User: The target is a STAS/SEC14 domain-containing protein from Sphingomonadaceae: MISVSYEEESGIVCTIASGLASVEEFEAYMPRAVELMQRSRARHGRSLHLVDAADNPVQARDTFDHITEVSSPAMEDEDRCAVIVHSTLARMQINRMGDSFVRRFFADREEARTWLLDEAQAEVGQ

The starting binder is a nanobody: DVQLVESGGGLVQPGGSLRLSCAASESISGFLVMAWYRQGPGEQRELVAVIFLTGKPFYADSVKGRFTISRDNAKNMVYLLMSNLRPEDTAVYYCNRNSRGPWGQGTQVTVSS

Co-folded model of the target and the binder:
Amino acid sequence: MISVSYEEESGIVCTIASGLASVEEFEAYMPRAVELMQRSRARHGRSLHLVDAADNPVQARDTFDHITEVSSPAMEDEDRCAVIVHSTLARMQINRMGDSFVRRFFADREEARTWLLDEAQAEVGQ
Amino acid sequence: DVQLVESGGGLVQPGGSLRLSCAASESISGFLVMAWYRQGPGEQRELVAVIFLTGKPFYADSVKGRFTISRDNAKNMVYLLMSNLRPEDTAVYYCNRNSRGPWGQGTQVTVSS
């Protein structure tokens, strides 16, 4: 299962990935994710994206690859992504993938949110 | 390390049609999505359309109903059929799997009366 929502208070796009997601689920996810990322970017000058992949440690890399692939068309250099992953092994595997946008890994959701909000205050292009 | 070559652009009158092609240097059958982008004079590059591996498309509101994206995984090709073209569709068109590059040279589409 994969879903996306928007936290109105903060302007953070929230993706929750739990278990396996089908191609059809990613197809439904993408248009909404793109819309919400554009909305976040309009508010902050950059999109703030929180990805909670904590419930799928065995397949976290594959799930993260697919989320990245379907969201990449809307990504820009100033965007920020916080990824919640509980497994140290899964974090190491995902981190080795490399990425052209600023991405940081967390075990704690509130710490991830705090980092994103701190990044929202940073000037674009610094 | 995918190289992408766009073609099929040209000068066309308003209301006209063009078909853009994108040839990939590697198999695209493993790519969940492929996309077309465009960049108008003095503008930021913007998303135009996305095509999933299954053939399901997604379109920007500005082109919905006028453009059709497709992919031929066997030929490593992605296409953009553009109909009812307007002057505001004038741009360099690029294909890619993401918005960050690397980019090909693109193909120029010019819509003028």

How does it sit?

Expert: Numbering each chain sequentially, binder L32 (CDR1) and F52 (CDR2) cover a largely hydrophobic helical patch that includes target V23, F26, M30 and V70. Binder F58 rests on target P31, and CDR3 reaches target E69 and S72. All structures and outcomes here are computed predictions, and real binding may differ.

User: With that as the template, what does L32I/V33L/R100L do?

Expert: L32 touches target V23, F26, H66 and V70, V33 touches E69, and R100 has no stable partner. The variant scores about level with the template, which stays. I32 keeps only target V23 and F26, while L33 meets P73 and L100 meets T68 and S72, so gains may offset losses.

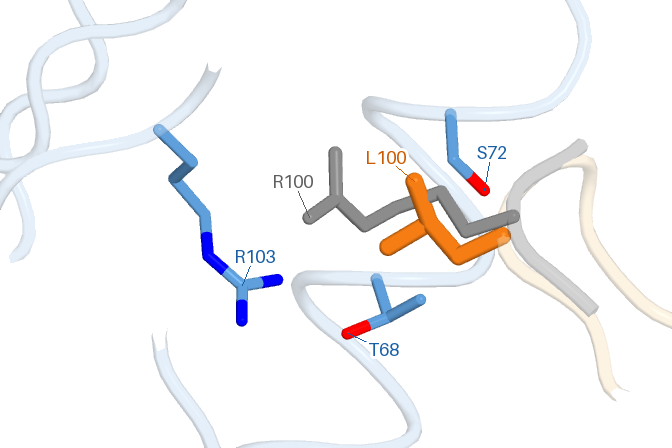
R100L near target T68, S72 and R103, with the old side chain gray, the new one orange and target residues blue. In every panel, a dashed line is a polar contact in that particular model; the discussion ignores those that don't recur across predictions.

User: What about F31M/F52Y/N98Y?

Expert: F52 lies against target F26, E27, M30 and V70, while F31 grazes E69 and N98 grazes S72. This scores far below the template. No reliable pose emerges, but burying tyrosine's hydroxyl could be costly.

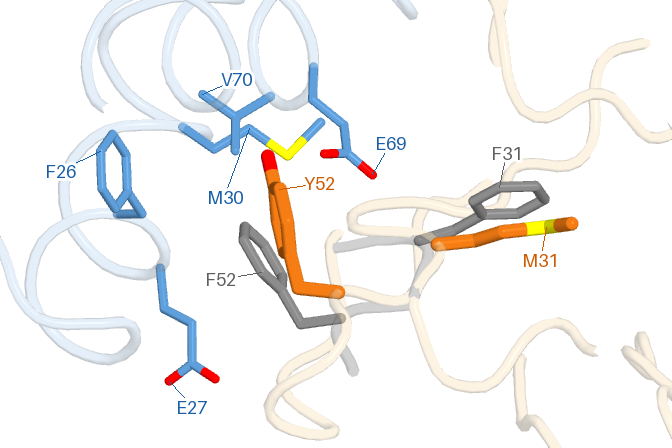
F52Y/F31M on the template's pose, near target F26, M30 and E69.

User: And F52Y/S99A?

Expert: F52 covers that same patch, and S99 hydrogen-bonds to the backbone of target S72. The pair scores below the template, with its placement uncertain. F52Y is the shared suspect, though neither round isolates it.

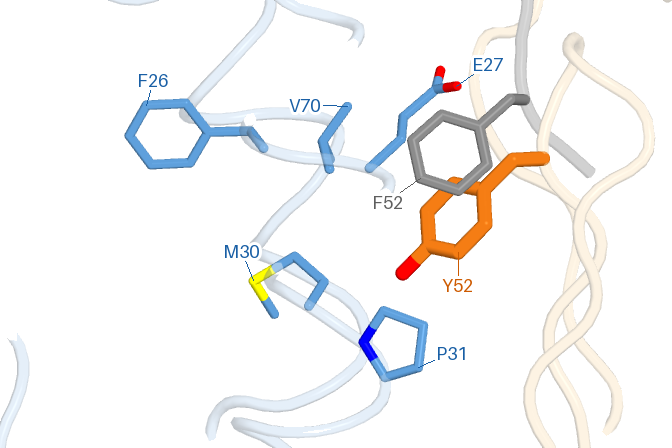
F52Y near target F26, E27 and M30.

User: How does V50T/F52L fare?

Expert: Both old residues touch target M30. The result scores far below the template and lacks a dependable pose. A polar threonine and a smaller leucine may cover the methionine poorly.

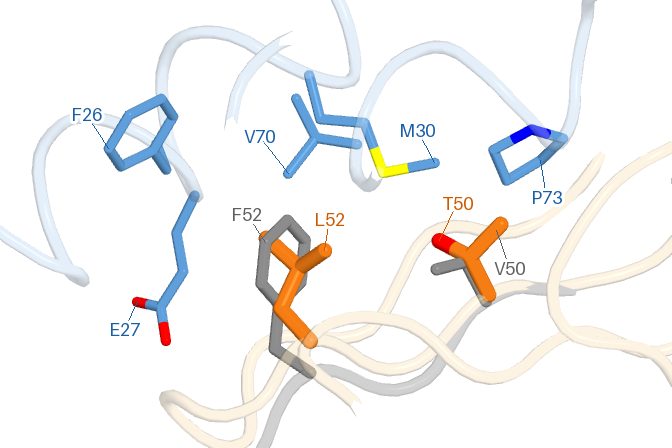
V50T/F52L on the template's pose, near target F26, M30 and P73.

User: F52G/T54S?

Expert: Beside F52, T54 touches target V23 and hydrogen-bonds to E27. This round scores far below the template, without a clear pose. Serine retains a hydroxyl, so losing the ring seems the likelier cause.

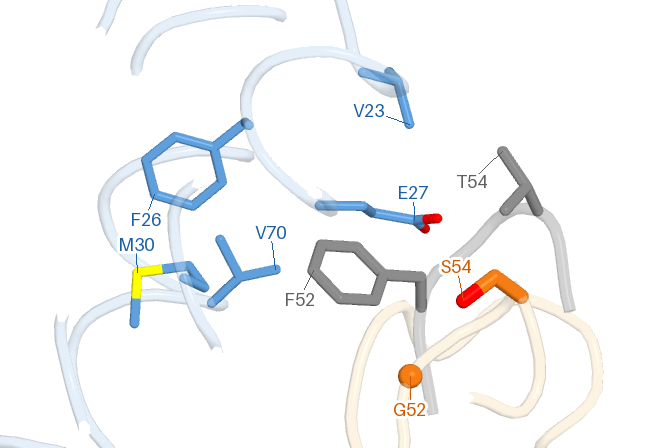
F52G/T54S near target V23, F26 and E27.

User: What happens with L32G/F52I?

Expert: L32 and F52 share target F26 and V70. Their replacement scores below the template. The pose is unresolved, but shrinking both plausibly leaves the hydrophobic patch underfilled.

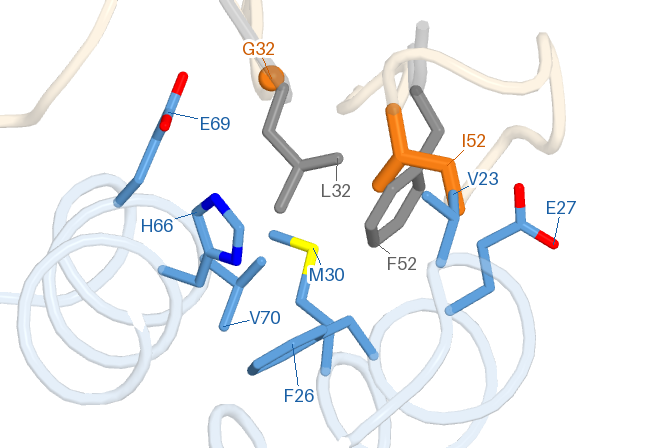
L32G/F52I on the template's pose, near target F26, H66 and V70.

User: And V33F/R100N/G101F?

Expert: V33 touches target E69, while the other two have no lasting contacts. The variant scores above the template and replaces it. In a shifted pose, F33 spans target E69 and P73, and binder N100 and F101 brush target M97. Framework Y37 and Q44 gain hydrogen bonds to the target backbone at P73 and E78. These may outweigh contacts lost at target M30, H66 and V70, though no single substitution can be credited.

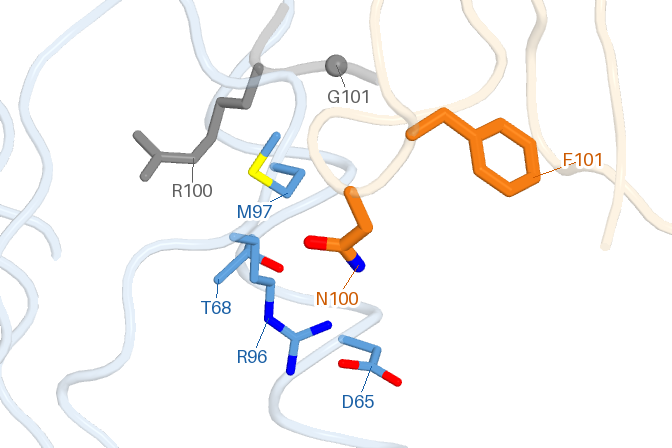
R100N/G101F near target T68, R96 and M97.

User: What does F52L/F58Y do?

Expert: F52 now touches target F26, E27 and M30, and F58 touches P31 and V34. The pair scores far below the new template. L52 loses target M30, while Y58 trades P31 for M30, suggesting that the phenylalanines fit this helix better.

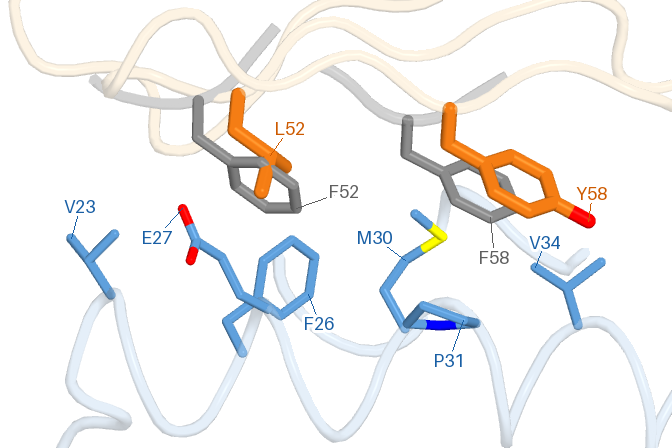
F52L/F58Y near target M30, P31 and V34.

User: How about F31R/L53V?

Expert: Neither old residue contacts the target consistently. This scores above the template, and both substitutions carry forward. V53 meets target V23, perhaps extending the hydrophobic contact. R31 has no stable partner, so contacts don't explain any contribution from it.

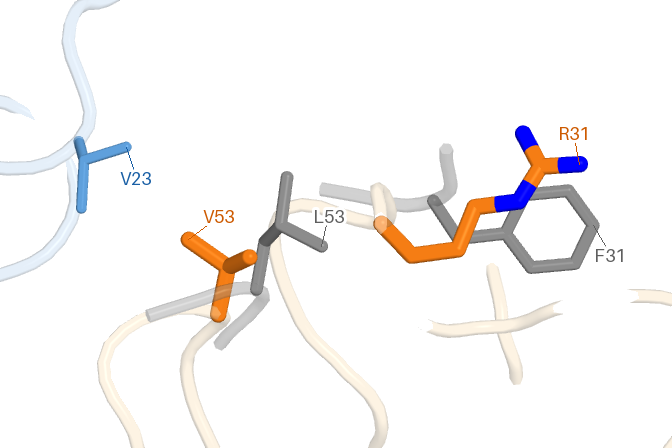
F31R/L53V with target V23.

User: K56Y/N98G/N100R?

Expert: K56 lies against target E27, N98 against E69, and N100 grazes M97. The trio scores far below the template and cannot be placed reliably. Removing a positive charge beside target E27 is one possible cause.

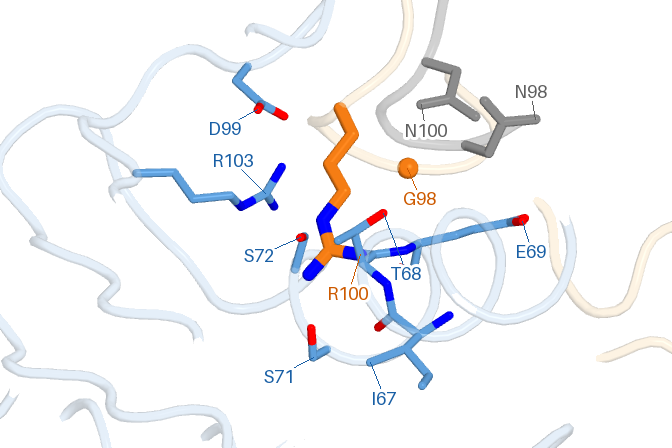
N98G/N100R on the template's pose, near target T68, E69 and S72.

User: And V50R/V53T?

Expert: V50 brushes target M30, and V53 rests on V23. Changing them scores far below the template, with no trustworthy pose. A bulky charge and a hydroxyl probably suit these nonpolar neighbours poorly.

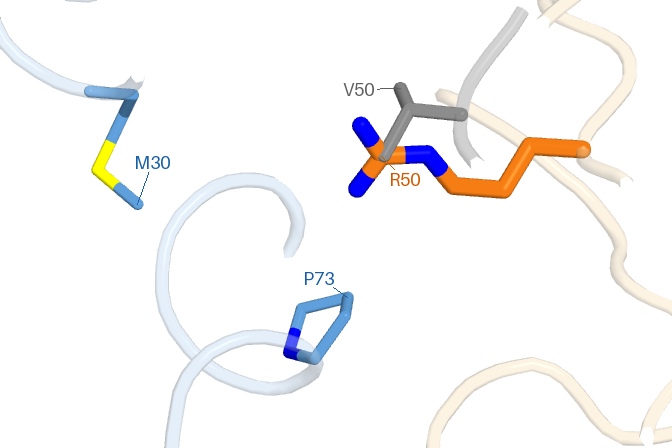
V50R near target M30 and P73.

User: What of L32H/F52K?

Expert: L32 covers target V23 and F26, while F52 covers F26, E27 and M30. The variant scores far below the template. Its pose is uncertain, but burying polar or charged groups here would likely cost them favorable contact with water.

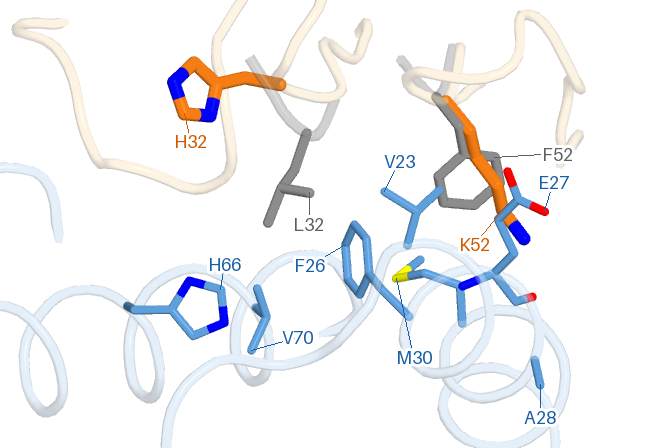
L32H/F52K on the template's pose, near target V23, F26 and M30.

User: How does F58Y/N100I do?

Expert: F58 sits on target P31 and V34, and N100 skims M97. This scores far below the template. The pose shifts, Y58 moves to target M30, I100 finds no stable partner, and binder Q44 loses its hydrogen bond to target E78. Both F58Y variants lose target P31, hinting that the hydroxyl displaces the ring.

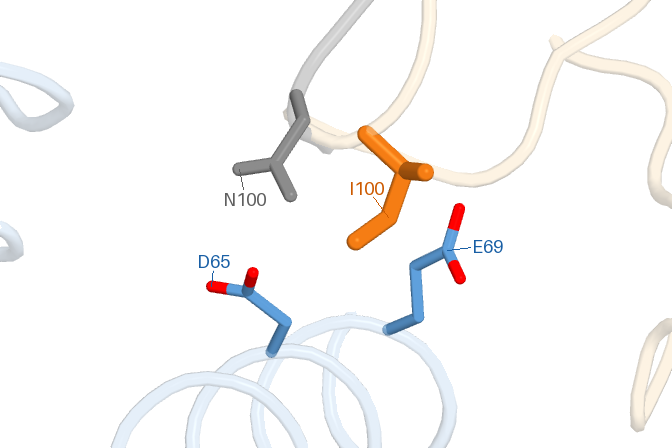
N100I with target D65 and E69.

User: L32N/F33I?

Expert: L32 touches target V23 and F26, and F33 touches F26, E69 and P73. The pair scores far below the template. The binder docks differently, with N32 hydrogen-bonding to the backbone of target P73 and I33 on V34 and A74. Both leave target F26, which may anchor CDR1.

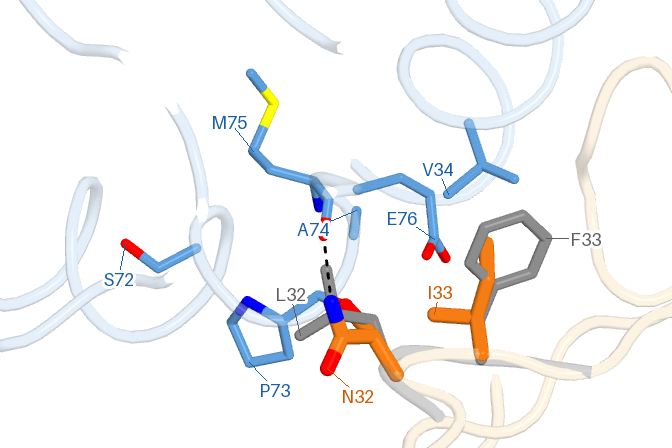
L32N/F33I near target V34, P73 and A74.

User: What about N98G/S99N?

Expert: N98 rests on target E69, and S99 only grazes target S72, G98 and D99. Scoring above the template, this variant takes its place. Binder G98 has no stable contact, but N99 hydrogen-bonds to target S100 and the M75 backbone, and lies against target F101. Asparagine's amide can both donate and accept hydrogen bonds, and glycine may help the loop position it.

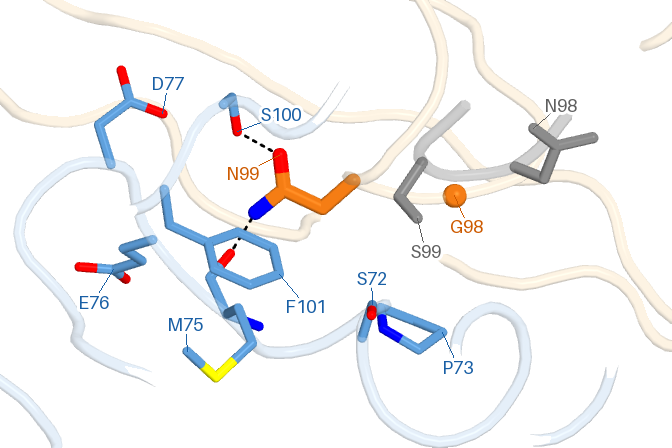
N98G/S99N near target M75, S100 and F101.

User: And L32Y/F58M?

Expert: L32 still covers target V23 and F26, and F58 covers P31 and V34. The result scores far below the template, with no settled pose. Tyrosine may crowd its site, while methionine lacks phenylalanine's flat face.

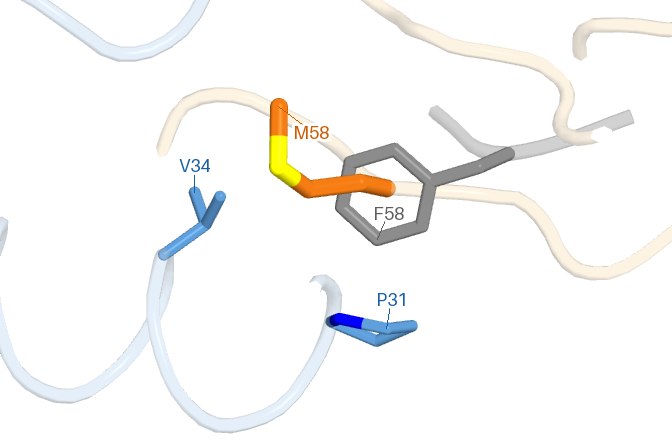
F58M near target P31 and V34.

User: L32V/F52M?

Expert: Both old residues meet target F26, with L32 also on V23 and F52 on E27 and M30. This round scores far below the template and gives no reliable pose. Both replacements are hydrophobic, so shape probably matters too.

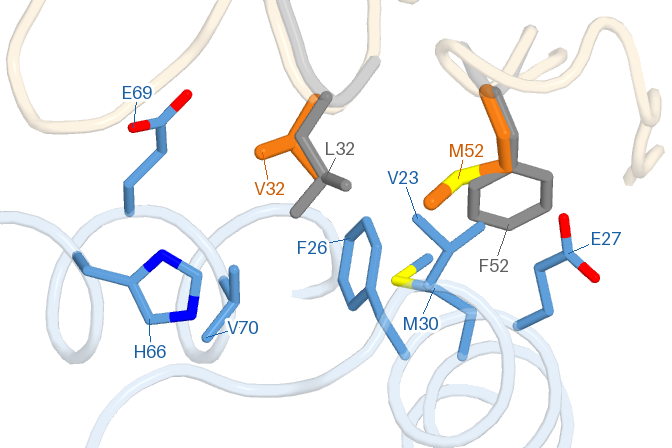
L32V/F52M on the template's pose, near target V23, F26 and M30.

User: Which design is best overall?

Expert: The one carrying F31R/V33F/L53V/N98G/S99N/R100N/G101F, which scores far above the start and has a confidently predicted interface: DVQLVESGGGLVQPGGSLRLSCAASESISGRLFMAWYRQGPGEQRELVAVIFVTGKPFYADSVKGRFTISRDNAKNMVYLLMSNLRPEDTAVYYCNRGNNFPWGQGTQVTVSS

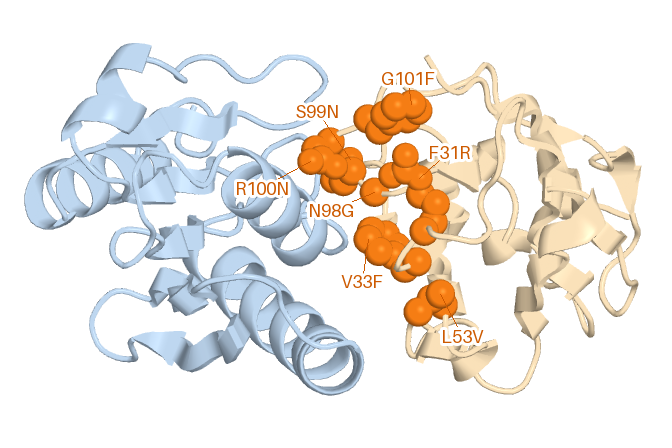
The final complex, with the target pale blue, the binder pale orange and substituted side chains as orange spheres.

User: What does this target want from a binder?

Expert: The predictions favor closely fitting hydrophobic side chains along the target helix from V23 to V34: leucine at binder position 32, phenylalanines at 52 and 58, and valine at 53. Binder F33 links target F26 to E69 and P73.

Around that core they favor polar partners. Binder T54 and K56 engage target E27, and R31 forms a salt bridge with target E69 in the final model. Binder Y37, Q44 and N99 hydrogen-bond to the backbone of the target loop from P73 to E78, with N99 also reaching target S100.

They disfavor replacing binder F52 or F58, or putting polar groups into the core. Every such variant scores below its template, although each carries more than one substitution, so individual blame remains an inference.